# Reshaping a minibinder against a mycobacterial HPt domain protein

The target was an HPt domain-containing protein from Mycobacterium.

Target sequence: MTDSPYSEQPAPQDLKKIAADFATARRLFADMAAADQEGVAEGLRRVEESGRGASVLLAACQLGLEFARTCESANLLRDDEGPLTLQVFLDSSALNQLAAQAD

Starting minibinder: SKIIIEALAKFLEKNLEDAKKALEKEEKDFYKIIDKLEEEAKGMGKEIQEELKKIRREFSNYANNMYKIIDLLDIIIDLLKKELEKMS

Computed backbone of the complex, before any changes:
């Protein structure tokens, strides 16, 4: 049993799969930005067929978070009263209000 | 359009819980490692101990923000499903 501080690192092929998940998430974002409806639908289908849907979804969330942090650093996360911190922006009730309105 | 809304709702609905479980596992694995490193650092200099505390704090902030994004996606699933019902 290896309880040493030198735990096994991920295998190189696992790192390649993770990098591919981020590339897939970026392609989906690019297709969405281009309004390429068939590209988005096909990309999501291929991800599902690969069995890596959860991994790609997490990669997409991580990319979204990094973008939001960049926006926070540039003071682009704002409301009528001025700049918002990332945490206040994420805690915003905007999406919760949309859910309540849909009820 | 309906094509994107339907594809996105299906993808999120199928994968969101598994994504949350994967994040929970990543968090547990991280804390096991950082707990061991902090224990081993007790005999070392204060600079190393403070750096490990900073790394723990930064990961905790990352994980909390990721859970908030996942919670928002749960709400988005419900909104997408209601929109699809209007299109039927």
């Amino acid at each position: 049993m290896t309880d040493s501080p030198y735990s096994e690192q991920p295998a190189p092929q696992d790192l390649k799969k993770i990098a591919a998940d981020f590339a897939t998430a970026r392609r989906l974002f690019a297709d969405m930005a281009a309004a390429d409806q068939e590209g988005v639908a096909e990309g999501l289908r291929r991800v599902e067929e690969s069995g890596r849907g959860a991994s790609v979804l997490l990669a997409a969330c991580q990319l979204g978070l990094e973008f939001a942090r960049t926006c926070e650093s540039a003071n682009l996360l704002r409301d009528d009263e001025g700049p918002l911190t990332l945490q206040v922006f994420l805690d915003s009730s905007a999406l919760n209000q949309l859910a309540a309105q849909a009820d | 359009s309906k094509i994107i809304i339907e594809a996105l709702a299906k993808f999120l609905e199928k994968n969101l819980e598994d994504a949350k479980k994967a994040l929970e596992k990543e968090e547990k694995d991280f804390y096991k490692i950082i707990d061991k490193l902090e224990e081993e650092a007790k005999g070392m200099g204060k600079e190393i101990q403070e750096e490990l505390k900073k790394i723990r704090r930064e990961f905790s902030n990352y994980a909390n923000n990721m859970y908030k994004i996942i919670d928002l996606l749960d709400i988005i699933i419900d909104l997408l499903k209601k929109e699809l019902e209007k299109m039927s």

Every structure and every effect on binding described here came from computation, not from experiment.

## 1. A22E and L73V

The binder's Ala22, in its first helix, grazed the target's Leu58, while Leu73, in the second, brushed the target's Leu57 and Cys61. In silico, this mutant's affinity improved over the starting design, and it became the working design.

Glu22 lay against the target's Ala54 and hydrogen-bonded to Ser55, and Val73 still grazed Cys61. A longer side chain reaching a hydroxyl group plausibly helped, though neither change was tested alone.

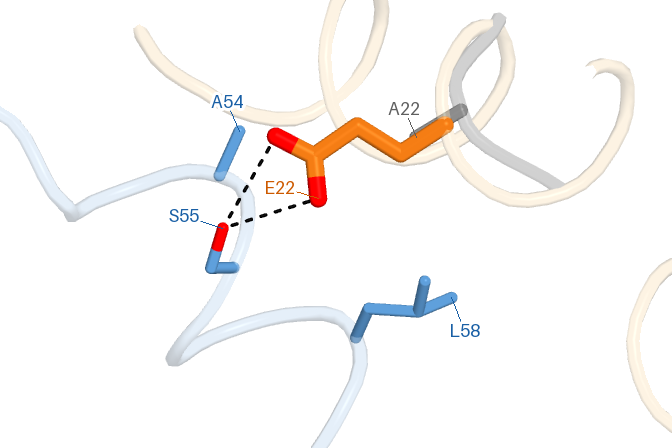
The A22E change near Ala54, Ser55 and Leu58, with the old side chain in gray, the new one in orange and target residues in blue. Here and below, any dashes link polar atoms that lie close in one sampled model; the description keeps to bonds found in a majority of the models.

## 2. V73A and L79D

Both binder residues sat in the second helix, Val73 skimming the target's Cys61 and Leu79 its Ala102. The mutant's predicted binding was judged equivalent to the working design's, and it was set aside.

Ala73 fell out of contact, while Asp79 hydrogen-bonded to the target's Gln97 and Gln101. Such peripheral bonds may do little more than replace bonds to water.

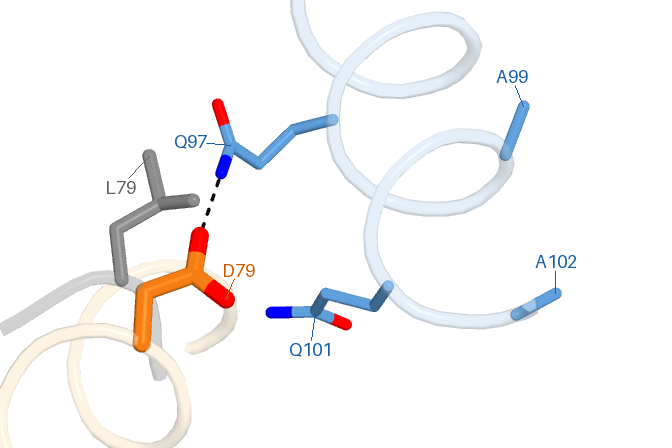
L79D beside the target's Gln97, Gln101 and Ala102.

## 3. I69V and L79F

The binder's Ile69 rested on the target's Cys61 and Leu65, and Leu79 just reached Ala102. With these changes introduced, the computed verdict for binding was no change, so neither was kept.

Val69 held the same partners despite being a carbon smaller, and Phe79 found no lasting contact. The hydrophobic patch apparently accepted either branched residue at 69.

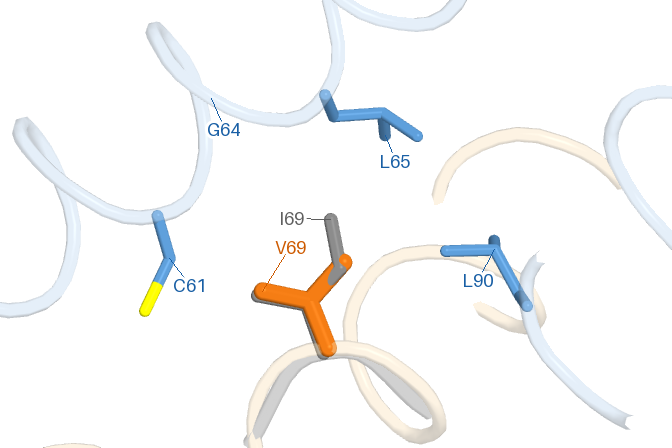
I69V near the target's Cys61, Leu65 and Leu90.

## 4. Y62K and L79N

Tyr62, in the binder's second helix, hydrogen-bonded to the target's Gln62 and leaned on it and Leu65. Leu79 grazed the target's Ala102. With both replaced, modelled binding was about the same, and the working design stood.

Lys62 kept the bond to Gln62 but lost Leu65, while Asn79 bonded to the target's Gln97. Either the tyrosine ring was dispensable or the changes offset each other.

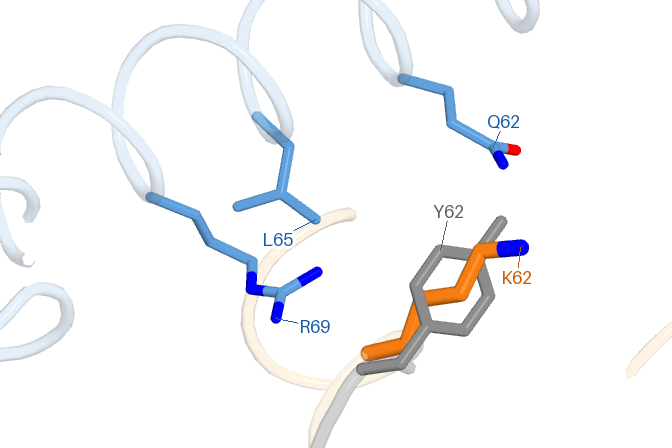
Y62K beside the target's Gln62, Leu65 and Arg69.

## 5. N64K and I70L

In the binder's second helix, Asn64 had no regular partner, and Ile70 lightly touched the target's Leu58 and Cys61. The mutant's computed affinity was on par with the working design, which was retained.

Lys64 brushed the target's Gln87, and Leu70 settled against Leu58. However, the binder's Leu16 lost its contact with the target's Leu57, so packing seemed to be redistributed more than increased.

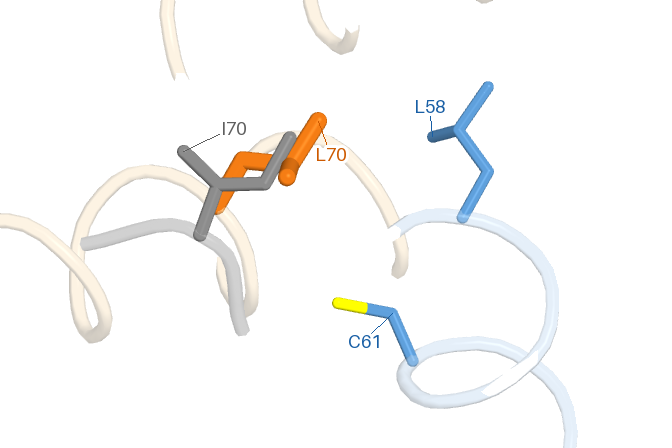
I70L next to the target's Leu58 and Cys61.

## 6. K36A and Y62F

The binder's Lys36, in the first helix, grazed the target's Glu8, and Tyr62 engaged the target's Gln62 and Leu65. Predicted binding was judged equivalent, and the changes were dropped.

Ala36 made no contact, and the binder's Asp29 now sat near the like-charged Glu8. Phe62 kept the packing without the hydrogen bond. Together with Y62K, this suggested that neither the ring nor the bond was essential alone.

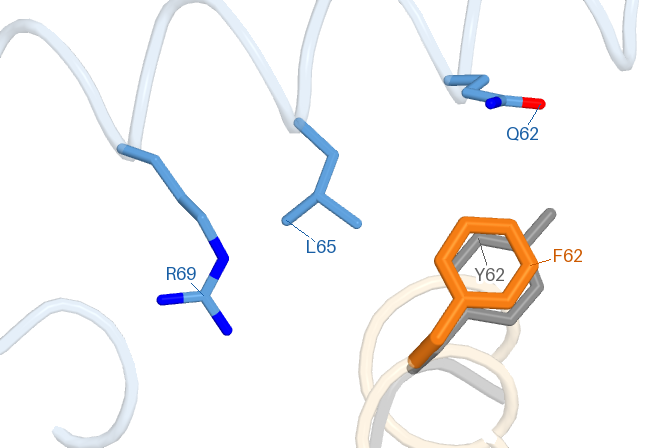
Y62F with the target's Gln62, Leu65 and Arg69.

## 7. A7G and L37M

In the binder's first helix, Ala7 just met the target's Leu44, and Leu37 had no consistent partner. The computed verdict for this mutant was no change in binding, and it went no further.

Gly7 still skimmed Leu44, and Met37 stayed out of the interface. Glycine tends to destabilize helices, but the lost methyl group had probably contributed little contact.

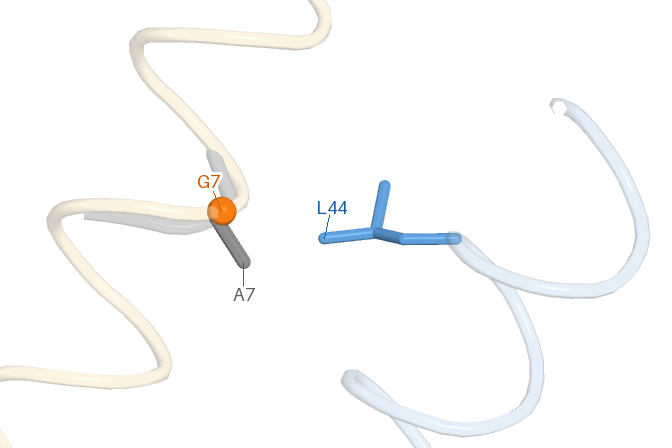
A7G opposite the target's Leu44.

## 8. K14A and L79H

The binder's Lys14, in the first helix, lay along the target's Glu48 and formed a salt bridge with it, while Leu79 brushed Ala102. With these changes in place, expected binding was about the same, so the working design stayed.

Neither Ala14 nor His79 kept a stable contact. The salt bridge was apparently expendable, as charge pairs exposed to water often are.

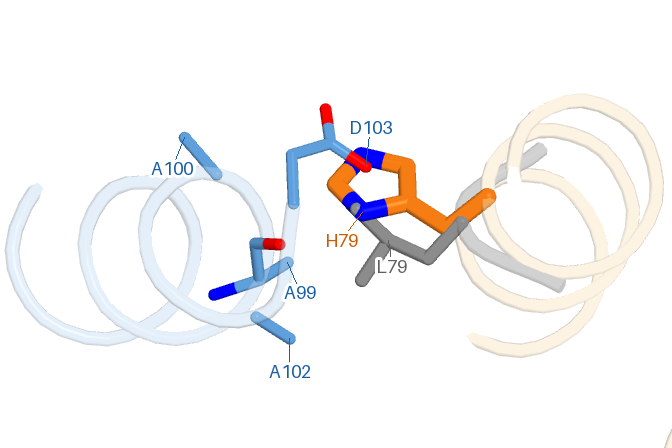
L79H near the target's Ala99, Ala100, Ala102 and Asp103.

## 9. A7M and L16F

Along the binder's first helix, Ala7 grazed the target's Leu44 and Leu16 pressed against its Leu57. In silico, the mutant's affinity matched the working design's, and it was not adopted.

Met7 reached across the target's Ala41 and Leu44, but Phe16 only skimmed Leu57, and the binder's Ile4 lost the target's Val40. Gains and losses may have cancelled.

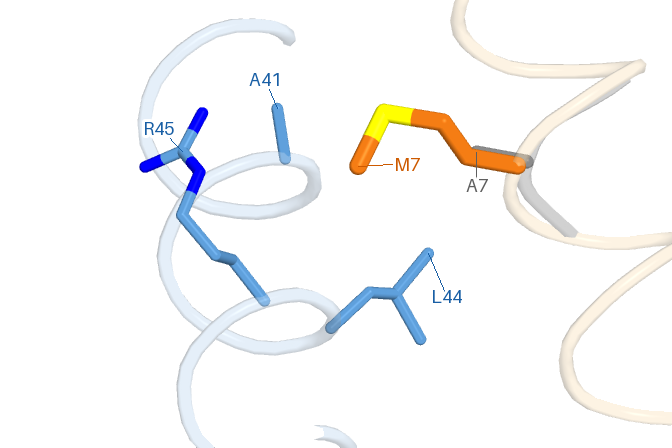
A7M beside the target's Ala41, Leu44 and Arg45.

## 10. L8F and K68E

The binder's Leu8, in the first helix, lightly touched the target's Met32 and Leu44. Lys68, in the second, rested on the target's Leu90 and formed a salt bridge with Asp91. Predicted binding was judged worse than for the working design, and the mutant was discarded.

Glu68 hydrogen-bonded to the target's Gln87 but put a negative charge near Asp91, a likely penalty. Phe8 gained contact with Met32, yet the binder's Ile4 and Leu12 lost the target's Val40 and Leu57, so the ring may also have been disruptive.

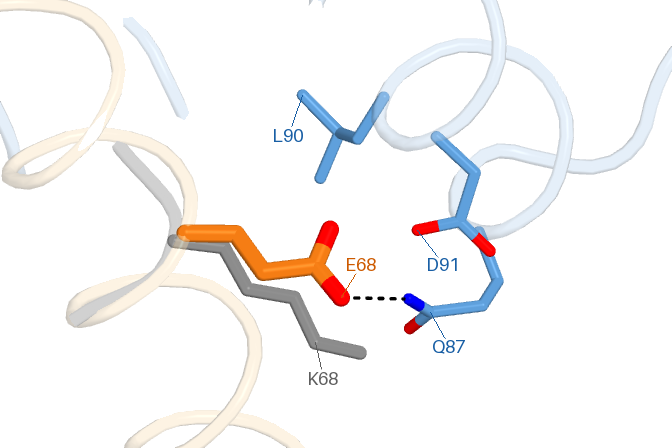
K68E near the target's Gln87, Leu90 and Asp91.

## 11. K20R and N65D

Lys20, in the binder's first helix, had no lasting partner, while Asn65, in the second, sat against the target's Leu65 and Leu90. The modelled verdict for binding was no change, and both changes were left behind.

Arg20 remained free. Asp65 kept the leucine contacts and added a salt bridge to the target's Arg69, which perhaps only repaid the cost of placing a charge beside hydrophobic groups.

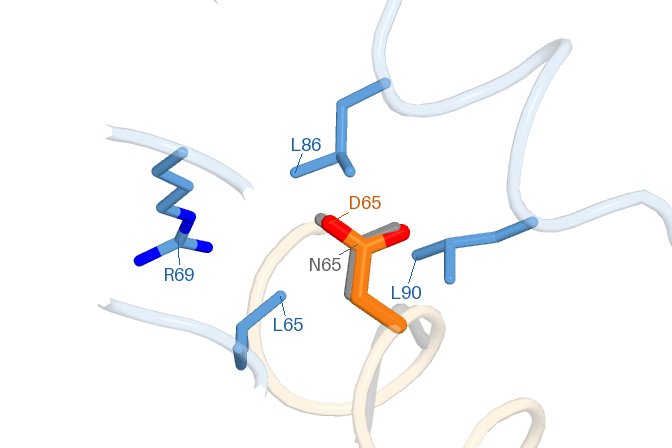
N65D among the target's Leu65, Arg69, Leu86 and Leu90.

## 12. I4R and N65D

Near the start of the binder's first helix, Ile4 covered the target's Gln37, Val40 and Ala41. Asn65 met the target's Leu65 and Leu90. With this pair in place, predicted binding was far weaker than for the working design, and the mutant was rejected.

Asp65 behaved as in the previous mutant, where it was tolerated, so suspicion fell on Arg4. It kept only Gln37, and its charged side chain probably suited the nonpolar Val40 and Ala41 poorly.

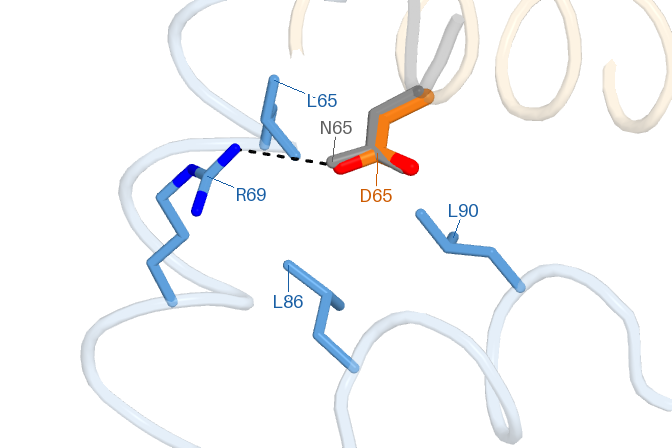
N65D in this mutant, with the target's Leu65, Arg69, Leu86 and Leu90.

## 13. A19L and E40Y

In the binder's first helix, Ala19 nestled against the target's Ala54 and Leu57, while Glu40 lay outside the interface. Computed affinity declined sharply relative to the working design, so neither change survived.

Tyr40 stayed out of contact, and Leu19 traded Ala54 for the target's Leu58. Meanwhile the binder's Leu16, Glu22 and Met66 lost their packing against Leu57, Ala54 and Leu58, respectively. Leucine likely crowded a tight spot, although an indirect effect of Tyr40 could not be excluded.

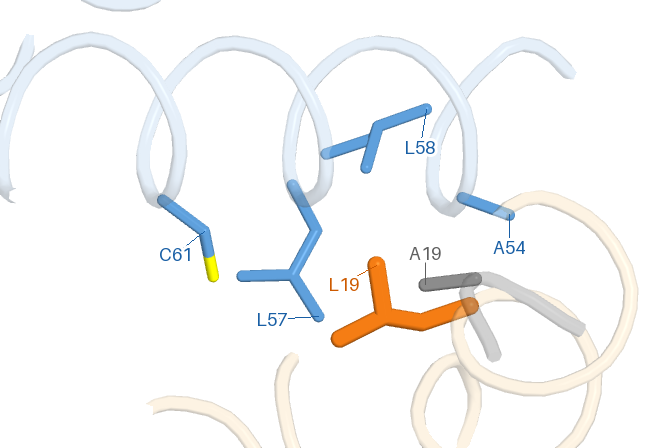
A19L facing the target's Ala54, Leu57, Leu58 and Cys61.

## 14. I4Y and I75L

The binder's Ile4 covered the target's Gln37, Val40 and Ala41, while Ile75, in the second helix, grazed the target's Leu95 and Ala99. The mutant's predicted binding was judged better, and it became the working design.

Tyr4 lay across Gln37 and Val40, Leu75 settled onto the target's Leu98, and the binder's Phe11 regained contact with the target's Glu48. The broad ring or the better-seated leucine could each explain the gain.

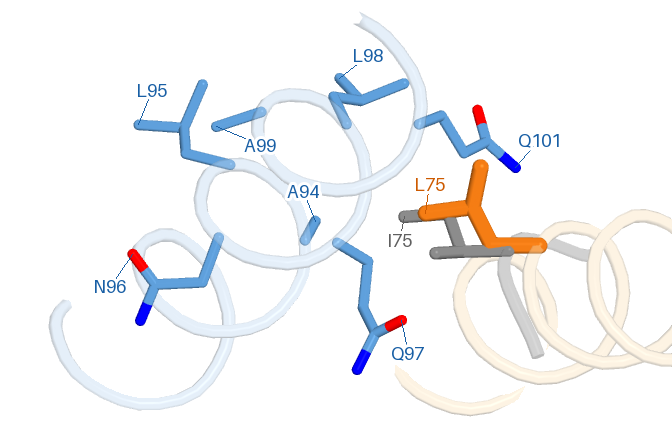
I75L along the target's Ala94, Leu95, Leu98 and Ala99.

## 15. Y4T and M66I

The binder's Tyr4 touched the target's Gln37 and Val40. Met66, in the second helix, spanned the target's Leu58, Cys61, Gln62 and Leu65. The computed verdict was impaired binding, and the working design was kept.

Thr4 lost Gln37, Ile66 lost Leu58, and the binder's Phe11 and Asn15 lost their links to the target's Glu48. Both replacements were shorter and branched near the backbone, and probably lacked the necessary reach.

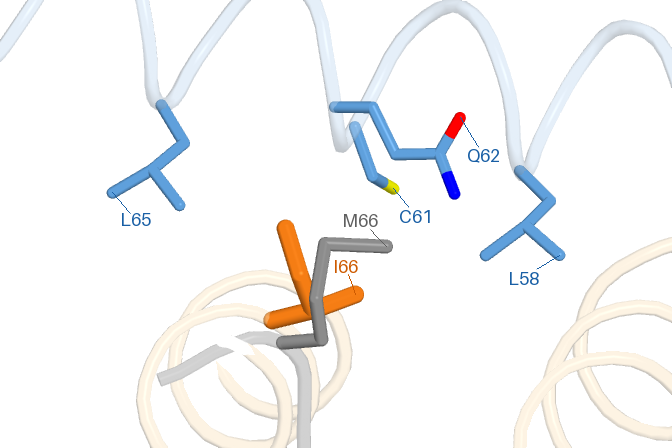
M66I against the target's Leu58, Cys61, Gln62 and Leu65.

## 16. N15D and L75A

Asn15, in the binder's first helix, sat on the target's Gly53 and Ala54, hydrogen-bonding to Glu48 and the Ala54 backbone. Leu75 rested on the target's Leu98. With both changed, modelled binding was far weaker than for the working design, and the mutant was dropped.

No reliable bound arrangement emerged, so any explanation was tentative. Aspartate would lose the amide's hydrogen bond donor and bring a negative charge toward Glu48, while alanine would give up hydrophobic reach.

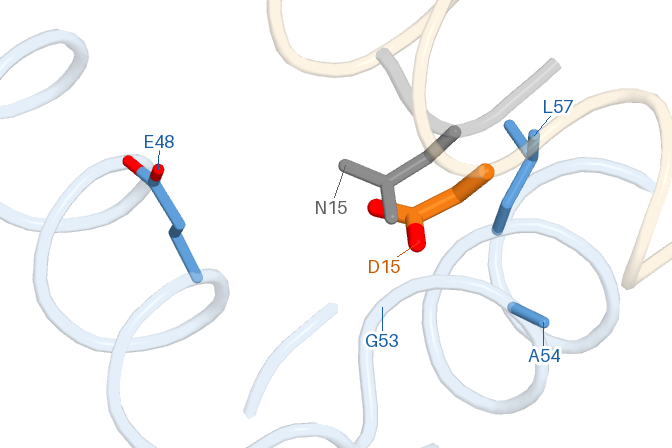
N15D near the target's Glu48, Gly53, Ala54 and Leu57.

## 17. N15F and L72Q

The binder's Asn15 bonded to the target's Glu48 and Ala54 backbone, while Leu72, in the second helix, lay on the target's Ser93 and Ala94. In silico, affinity fell far below that of the working design, which stayed in place.

The mutant could not be positioned on the target with confidence. Phenylalanine, like aspartate, would lack asparagine's donor group, and it might not fit beside Gly53. A more polar residue at 72 may have added to the loss.

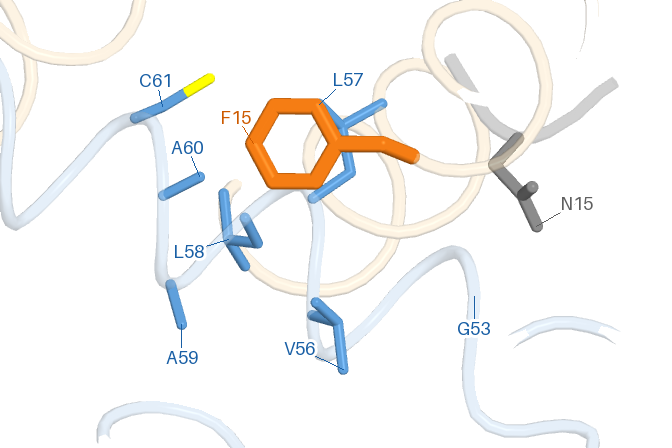
N15F laid onto the earlier design's pose, near the target's Gly53, Leu57 and Leu58.

## 18. L23F and L79N

The binder's Leu23, in the first helix, just reached the target's Leu58, and Leu79 skimmed the target's Gln97 and Gln101. Predicted binding was judged better, making this mutant the working design.

Phe23 pressed against Leu58, as the binder's Ala19 now did too. Asn79 hydrogen-bonded to Gln97 and its backbone, and the binder's Lys82 to the Gln101 backbone. L79N had brought no gain alongside Y62K, which hinted at a role for Phe23, but the surrounding sequence had since changed.

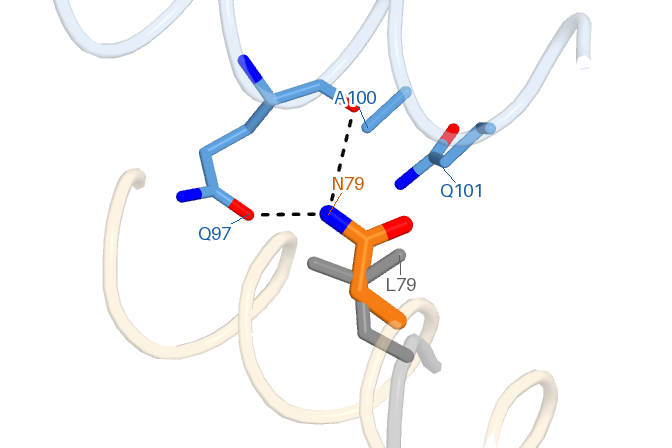
L79N beside the target's Gln97, Ala100 and Gln101.

## 19. Y4Q and F11I

In the binder's first helix, Tyr4 lay over the target's Gln37 and Val40, and Phe11 spread across its Leu44, Val47, Glu48, Gly53 and Leu57. The computed verdict was severely impaired binding, so neither change was carried forward.

The prediction gave no trustworthy placement. Isoleucine probably could not fill the broad site occupied by Phe11, and glutamine would offer Val40 less hydrophobic surface, but the two effects were not separated.

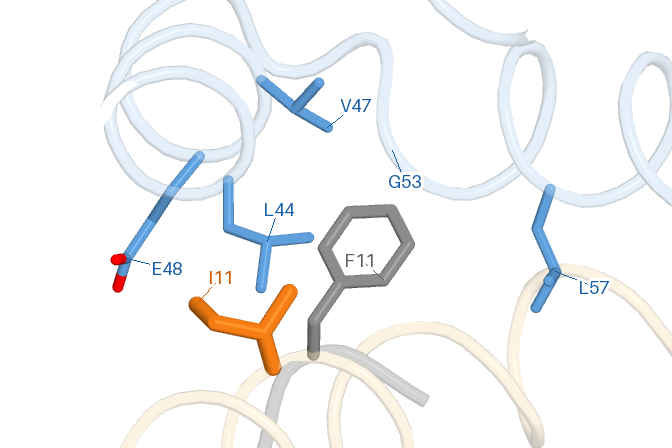
F11I among the target's Leu44, Val47, Glu48, Gly53 and Leu57.

## The final design

Mutant 18 was the best overall, carrying I4Y, A22E, L23F, L73V, I75L and L79N. Its predicted binding was far better than the starting design's, and its interface was modelled with confidence.

Final sequence: SKIYIEALAKFLEKNLEDAKKEFEKEEKDFYKIIDKLEEEAKGMGKEIQEELKKIRREFSNYANNMYKIIDLVDLIIDNLKKELEKMS

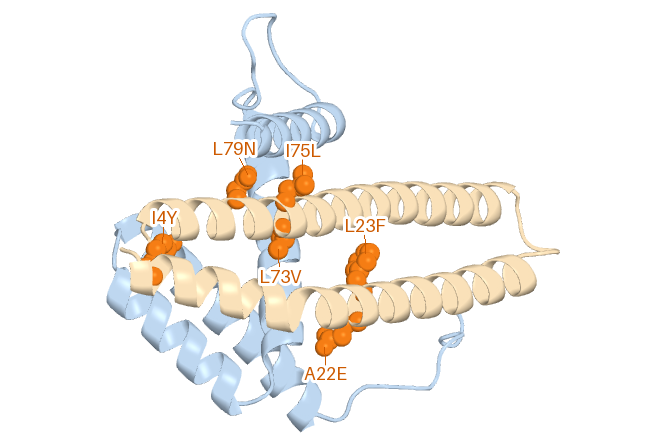
The final complex, with the target in pale blue, the binder in pale orange and side chains that differ from the start as orange spheres.

## What this target wants

The predictions favored a largely hydrophobic interface held by both binder helices, though paired changes left individual contributions uncertain.

On the first helix, they favored tyrosine or isoleucine at 4 over the target's Val40, phenylalanine at 11 between Leu44 and Leu57, asparagine at 15 bonding to Glu48 and Ala54, and a small residue at 19. Glu22 reaching the target's Ser55 and Phe23 covering Leu58 each came with a gain.

On the second helix, they favored a long Met66 and a branched hydrophobic residue at 69 against the target's Cys61 and Leu65, a positive Lys68 facing Asp91, and leucines at 72 and 75 along the stretch from Ser93 to Leu98. Binder positions 7, 14, 62 and 79 were forgiving, and extra polar contacts did not reliably help.

The models argued against charged or small polar residues at binder position 4, losing the ring at 11, replacing the amide at 15, adding bulk at 19, and placing negative charge near the target's Glu48 or Asp91.